Mutating a nanobody against bacterial cytidine deaminase

The target, a bacterial cytidine deaminase: MEISEIDLQLVKAAFKALENSYSPYSRFKVGAAVRSIDGSVFTGCNVENASYGLTICAERNAVYNMVTEGKSKIEAVAVVVDGGKIVTPCGACRQVIREFADDDCPIICSSGGDFHIFRLGQLLPDSFNPSSLQ

The starting nanobody: QVKLQESGGGLVQPGGSLRLSCASSVPLSSFFFMGWYRQAPGKQRELVAGINSSGITAYADSVKGRFTISRDDAKNTVFLQMNSLTTEDTAVYYCNALKISGGRMHEYWGQGTQVTVSS

Co-folded model of the target and the binder:
């Protein structure tokens, strides 16, 4: 059971992004970081809206930042919250990640006291993906 | 106040072994991740090994198979067993711990302990 130094740094980046969470309605701060295959790191935090359906999760913000900077292949993802139980990405976020990542992509989740590593294929088995539109 | 105290450094011949200890003034369960960095003269500080409370470890590639990190929660102590040492392992070794509190990551360092591998 092993984590690389670059994955540990990814988790640290996610926690820094969490500090900027805009979550006045839920008070639930989430941070995320994605690493592209070229080693570049992109972060996001959850940004809530009074119209709750317009809330954007930390993971999606991180992925969109990556794509905006011209990268489209995810090597690893970190998702962190401050305290409580470990939280994995919601279903929508899993699908957004899957667009740019393989089933083997590690999803590192932490609540600040510990962390767990999942594979994307564990969290979203038999997923709808780009090849589904062939 | 979190305090980290290293011990076990010293002079050793190539091929030898050392065991470093890092005692914490607080329970190890309060840390997200804990371990060891090292800094050789003229080089940047680099991760050597780390461990969390569920037994997930990290190792630098240069030490895999030779170094083993472990923890004793009852003694609030993390250990680094260093085997098959070479002169490239000569450095100051620092205990490091990461704690998440109040939505912020806090980083703590020990004072460092010298490891010298020399014939």
């Amino acid at each position: 059971m092993e984590i690389s130094e670059i994955d540990l740094q990814l988790v640290k980046a996610a926690f820094k992004a969490l500090e900027n969470s805009y979550s006045p309605y839920s008070r639930f701060k989430v941070g995320a970081a994605v690493r592209s295959i070229d080693g570049s790191v992109f972060t996001g935090c959850n940004v809530e809206n009074a119209s709750y359906g317009l809330t954007i999760c930390a993971e999606r913000n991180a992925v969109y930042n990556m794509v905006t900077e011209g990268k489209s292949k995810i090597e690893a993802v970190a998702v962190v919250v401050d305290g409580g139980k470990i939280v994995t990405p919601c279903g929508a976020c899993r699908q957004v990640i899957r667009e740019f990542a393989d089933d083997d992509c590690p999803i590192i989740c932490s609540s600040g006291g510990d962390f767990h590593i999942f594979r994307l294929g564990q969290l979203l088995p038999d997923s709808f993906n780009p090849s589904s539109l062939q | 106040q979190v305090k980290l105290q290293e011990s076990g450094g010293g002079l050793v011949q190539p091929g030898g072994s050392l065991r470093l200890s890092c005692a914490s003034s607080v329970p190890l369960s309060s840390f997200f991740f804990m371990g060891w960095y090292r800094q050789a003269p003229g080089k940047q500080r680099e991760l050597v090994a780390g461990i969390n409370s569920s037994g997930i470890t990290a190792y630098a590639d240069s030490v895999k198979g030779r170094f083993t990190i472990s923890r004793d929660d009852a003694k609030n102590t993390v250990f680094l067993q260093m085997n098959s040492l070479t002169t490239e392992d000569t450095a100051v070794y620092y205990c490091n711990a990461l704690k998440i509190s109040g939505g912020r990551m806090h980083e703590y360092w020990g004072q460092g302990t010298q490891v010298t591998v020399s014939s």

The site combines the target's N-terminal tail, the helix that follows it, and a loop and strand around Gly112 to Phe115. The binder's CDR2 runs along the tail, CDR1 covers a hydrophobic patch including target Leu8, Phe15 and Phe115, and CDR3 lies across the helix near target Lys12. Residues are numbered sequentially along each chain, with no antibody scheme.

Every structure and outcome here is a computed prediction, and none is a lab measurement. Each design is made from the running best, initially the starting nanobody, and compared with it.

F33Y with G102V leaves the nanobody a far weaker predicted binder. Binder Phe33 in CDR1 rests against target Ile3, Leu8 and Phe115, while Gly102 in CDR3 only grazes target Asp82. The mutant cannot be placed reliably on the target, so there are no new contacts to explain the loss. Both mutations are dropped.

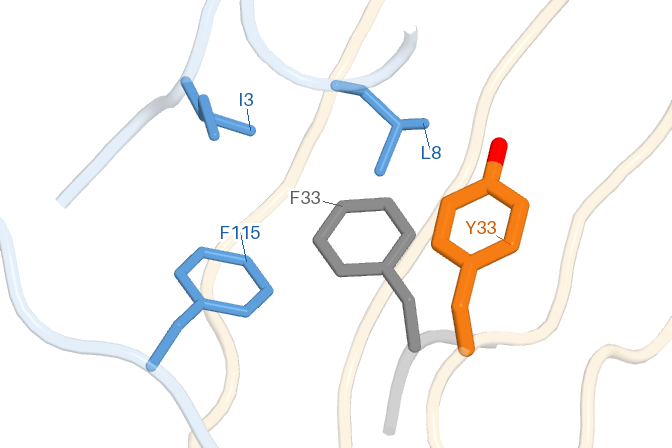
F33Y beside target Ile3, Leu8 and Phe115, with the old side chain gray, the new one orange and the target's residues blue. Each close-up shows one of several predicted models, with close polar atoms joined by dashes; only those that persist from model to model count as bonds in the text.

In the predictions, the CDR2 mutations I56Y, T57W and A58Y together appear neutral. Binder Tyr56 trades target Glu2 and Ile3 for His116 and Ile117, Trp57 keeps its backbone hydrogen bonds to the tail, and Tyr58 hydrogen-bonds to target Glu5. Elsewhere, binder Glu107 loses its salt bridge to target Lys12. Gains and losses may simply cancel, and the starting design stays.

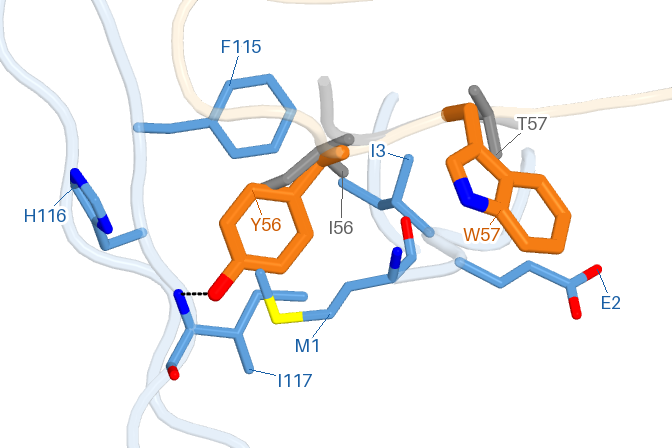
I56Y and T57W with target Met1 to Ile3 and Phe115 to Ile117.

Carrying F32P and F33I in CDR1, the modelled complex appears less stable than the running best. Binder Phe32 reaches target Val11, Phe15, Gly112 and Phe115, whereas proline meets only Gly112 and Gly113. Binder Ile33 keeps target Leu8 and Phe115 but loses Ile3. Reduced cover of the hydrophobic patch is a plausible cost, and the pair is set aside.

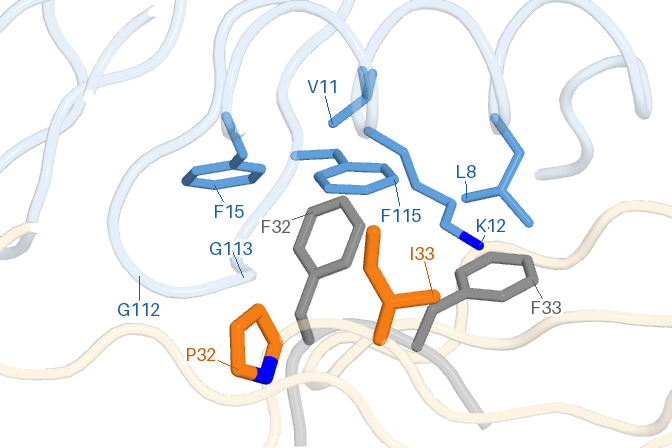
F32P and F33I among target Leu8, Val11, Phe15, Gly112 and Phe115.

Predicted binding with S54N and T57I in CDR2 worsens. Binder Asn54 hydrogen-bonds to target Asp114 as the serine does, and Ile57 retains the backbone pairing with target Met1 and Ile3. The contacts do not account for the decline. Neither mutation is kept.

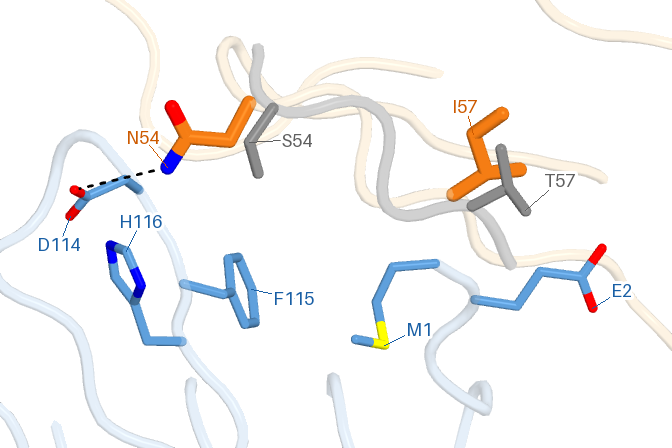
T57I and S54N near target Met1, Glu2 and Asp114.

The prediction for S29F, F33Y and I100T places the design below the running best. Binder position 29 in CDR1 makes no lasting contact either way. In CDR3, Thr100 keeps target Phe15 and Gly112 and adds a hydrogen bond to the Gly112 backbone, while binder Tyr33 loses target Ile3. Two new hydroxyls may suit this oily surface poorly, but their effects cannot be separated. All three mutations are discarded.

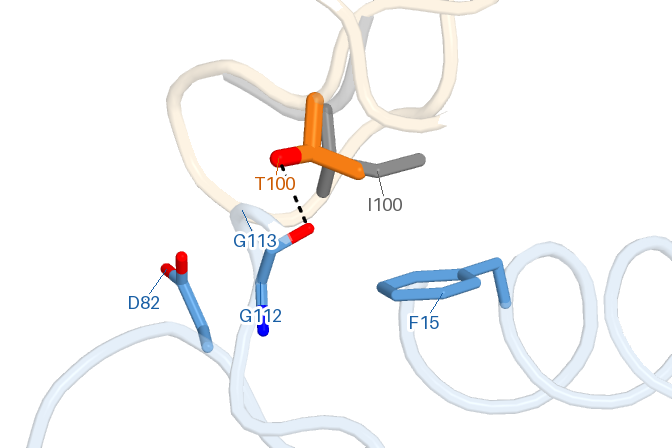
I100T with target Phe15, Asp82, Gly112 and Gly113.

L98D with M105Y in CDR3 makes the nanobody a stronger predicted binder. Both old side chains lean on target Lys12 without answering its charge. Now binder Asp98 forms a salt bridge with it, and framework Tyr37 adds a hydrogen bond. Binder Tyr105 lies along target Phe15, Lys16 and Glu19, its backbone hydrogen-bonding to Glu19, and binder Glu107 switches from Lys12 to Lys16. Charge pairing and broader cover of the helix could both contribute. This becomes the running best.

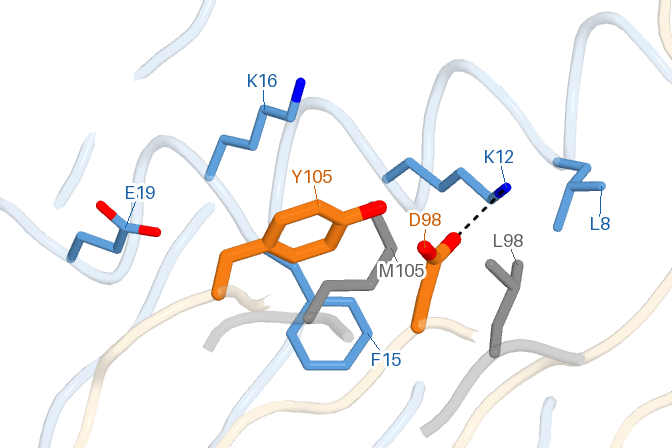
M105Y and L98D against target Lys12, Phe15, Lys16 and Glu19.

As modelled, F32I, F33I and I56V appear to boost binding. In CDR1, Ile32 keeps target Phe15 and Gly112, and Ile33 adds target Lys12 to Leu8 and Phe115. In CDR2, Val56 holds the same partners as isoleucine, target Met1, Ile3 and Phe115. Binder Asn96 also gains a hydrogen bond to Lys12. Compact, branched side chains may let the surfaces settle together more easily, and all three are carried forward.

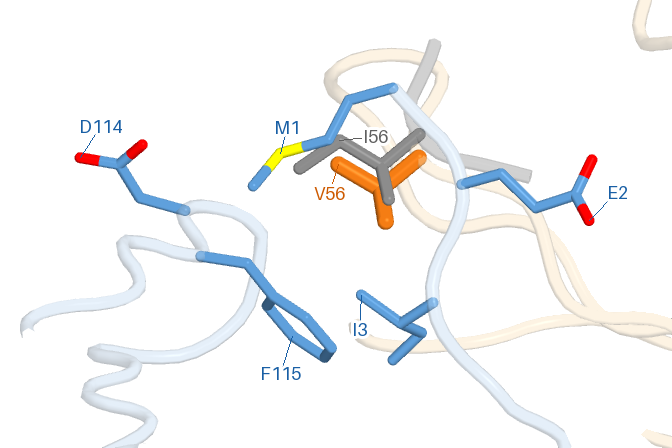
I56V beside target Met1, Ile3 and Phe115.

With I32P in CDR1 and Y105F in CDR3, the complex is predicted to be less stable than the running best. Binder Pro32 keeps target Gly112 but loses Phe15. Binder Phe105 still lies along the helix, though without the backbone hydrogen bond to target Glu19. Both proline designs give up the Phe15 contact and fare worse, which casts suspicion on Pro32 without isolating it. The pair is dropped.

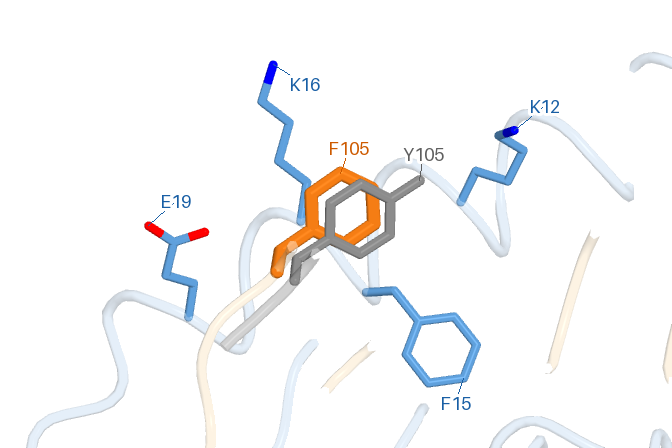
Y105F with target Lys12, Phe15, Lys16 and Glu19.

Computed binding with I32T in CDR1 and N52D in CDR2 improves. Binder Thr32 keeps target Phe15 and releases Gly112, while Asp52 only brushes the target Phe115 that Asn52 rests on. Next door, binder Ser53 and Ser54 both gain backbone-to-backbone hydrogen bonds with target Gly112, replacing a bond from Ser53 to target Gly113. The benefit may therefore be indirect, through a better seated CDR2. Both mutations join the running best.

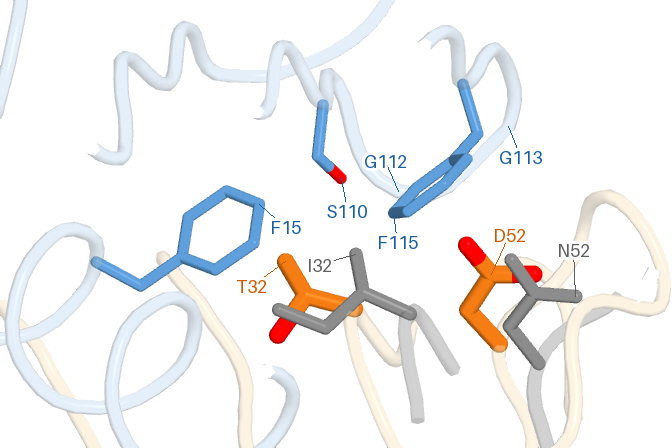
I32T and N52D near target Phe15, Ser110, Gly112 and Phe115.

Modelling of Y59N with Y105K puts the design far below the running best. Binder Tyr59 in CDR2 contacts target Glu2, and Tyr105 in CDR3 spans target Phe15, Lys16 and Glu19. No dependable arrangement emerges for the mutant. Losing two rings and putting a positive charge near Lys16 are possible causes. Both tyrosines stay.

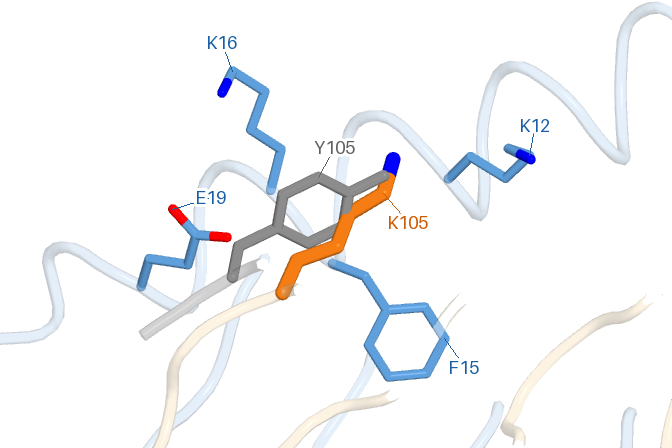
Y105K beside target Lys12, Phe15, Lys16 and Glu19.

S53K with T57W in CDR2 yields a much weaker predicted binder. Binder Ser53 pairs through its backbone with target Gly112, and Thr57 does so with target Met1 and Ile3. The mutant's position on the target is uncertain. Trp57 appeared earlier in a neutral design, so crowding by Lys53 is a tempting explanation, but the surrounding binder residues differ now. Neither is adopted.

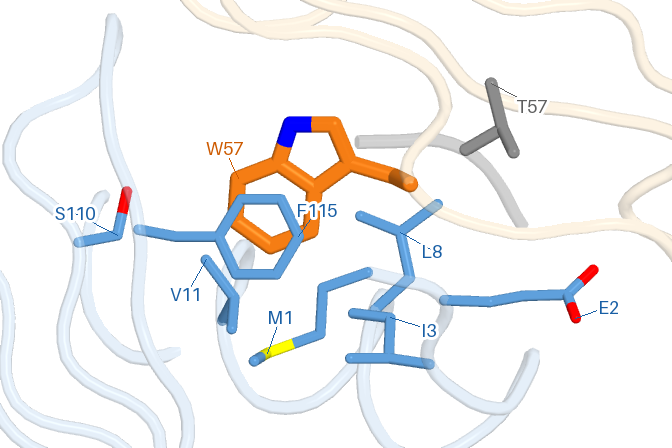
T57W with target Met1, Glu2, Ile3 and Phe115.

According to the calculation, S54R and T57N in CDR2 appear to compromise binding severely. Binder Asn57 preserves the backbone bonds to the tail. Binder Arg54 still touches target Asp114 but leaves Gly113, and positions 53 and 54 both lose their backbone bonds to target Gly112. That lost pairing is a likely cost, so a small residue may suit this turn. The running best is unchanged.

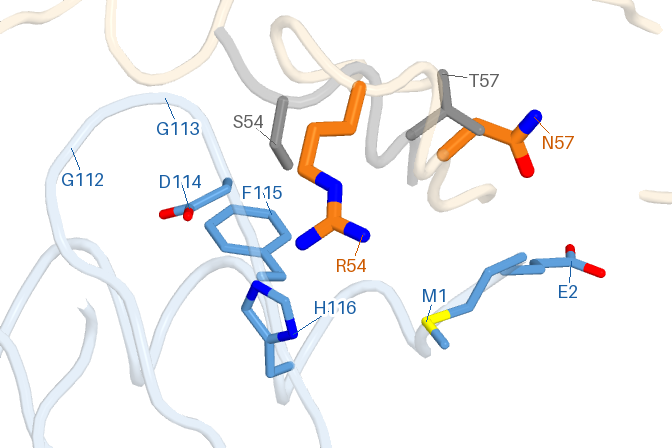
S54R and T57N near target Met1, Glu2 and Gly112 to Asp114.

Carrying I33A in CDR1 and R104E in CDR3, the computed complex appears far less stable than the running best. Binder Ile33 sits among target Leu8, Lys12 and Phe15, while Arg104 just skims target Glu19. The mutant has no trustworthy placement. Alanine could leave a hollow, and glutamate could repel Glu19. Both are rejected.

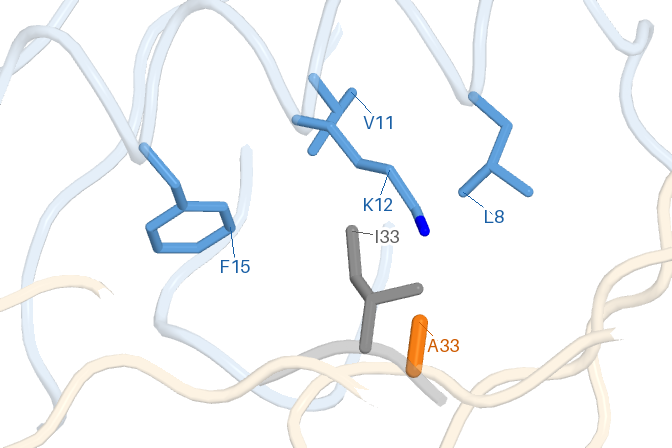
I33A among target Leu8, Val11, Lys12 and Phe15.

Expected binding with D52N and V56I in CDR2 and I100L in CDR3 worsens sharply. Binder Ile56 has the same partners as valine, and Leu100 adds target Phe15 to Leu18 and Asp82. Binder Asn52 settles back on target Phe115, and Ser53 and Ser54 lose their backbone bonds to target Gly112. This reverses the shift seen when Asp52 arrived, suggesting that aspartate supports the pairing, although it is never changed alone. None of the three is kept.

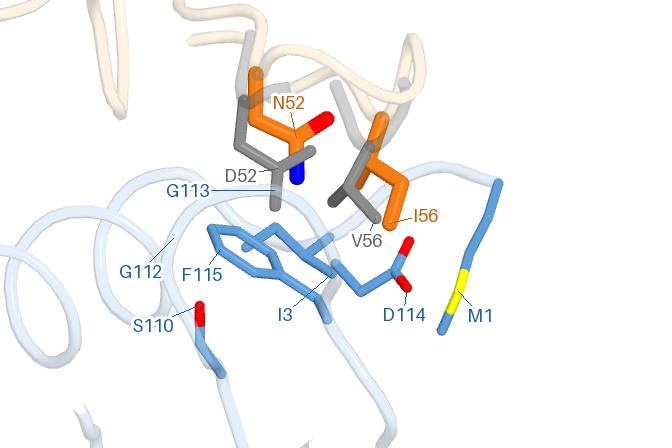
V56I and D52N with target Met1, Ile3, Gly112 and Phe115.

The prediction for D98E with G103N in CDR3 ranks it far below the running best. Binder Asp98 forms a salt bridge with target Lys12, and Gly103 lies at the edge of target Glu19 and Lys29. The mutant yields no convincing complex. Glutamate keeps the charge but may be too long, or the loop may need glycine's flexibility. Both mutations are dropped.

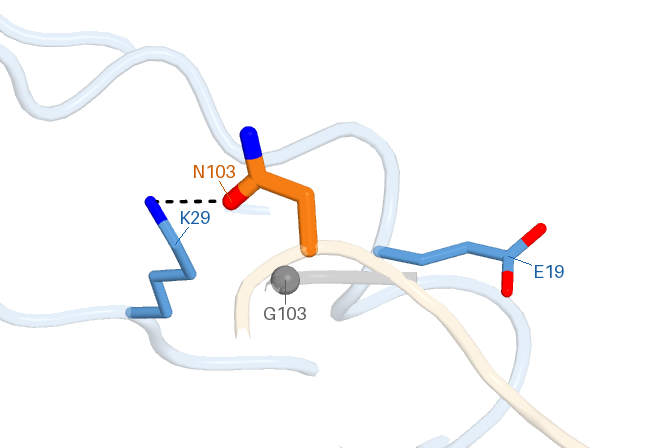
G103N near target Glu19 and Lys29.

The best design overall carries F32T, F33I, N52D, I56V, L98D and M105Y. It is predicted to bind far better than the start, and its interface is modelled with confidence.

Its sequence: QVKLQESGGGLVQPGGSLRLSCASSVPLSSFTIMGWYRQAPGKQRELVAGIDSSGVTAYADSVKGRFTISRDDAKNTVFLQMNSLTTEDTAVYYCNADKISGGRYHEYWGQGTQVTVSS

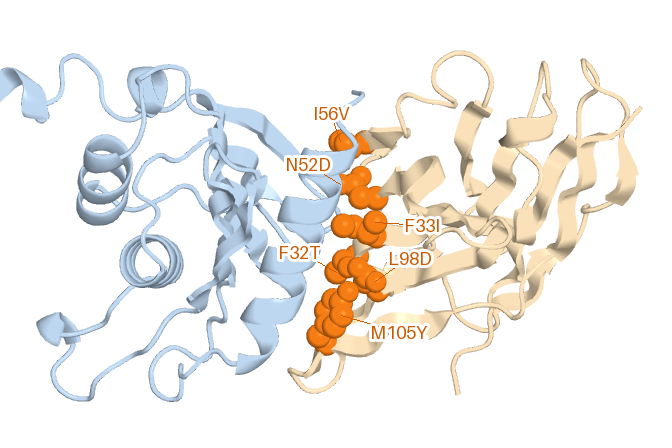
The whole final complex, with the target pale blue, the binder pale orange and the side chains that differ from the start as orange spheres.

Because the mutations come in groups, the preferences at single positions are inferences. Along the target's helix, the predictions favor polar partners for Lys12, here binder Asp98, Asn96 and Glu107, and a tyrosine at binder position 105 lying over target Phe15, Lys16 and Glu19. On the hydrophobic patch they favor compact, branched side chains: binder Thr32 against target Phe15, Ile33 against Leu8 and Phe15, and Val56 against Met1, Ile3 and Phe115.

They also favor backbone pairing by CDR2, with binder Thr57 along the target's tail and with Ser53 and Ser54, accompanied by Asp52, against target Gly112. They argue against designs with proline at binder position 32, tyrosine or alanine at 33, long charged side chains at 53 or 54, or lysine at 105. Even conservative swaps deserve care, since extra side-chain contacts do not rescue predicted binding when the Gly112 pairing is lost.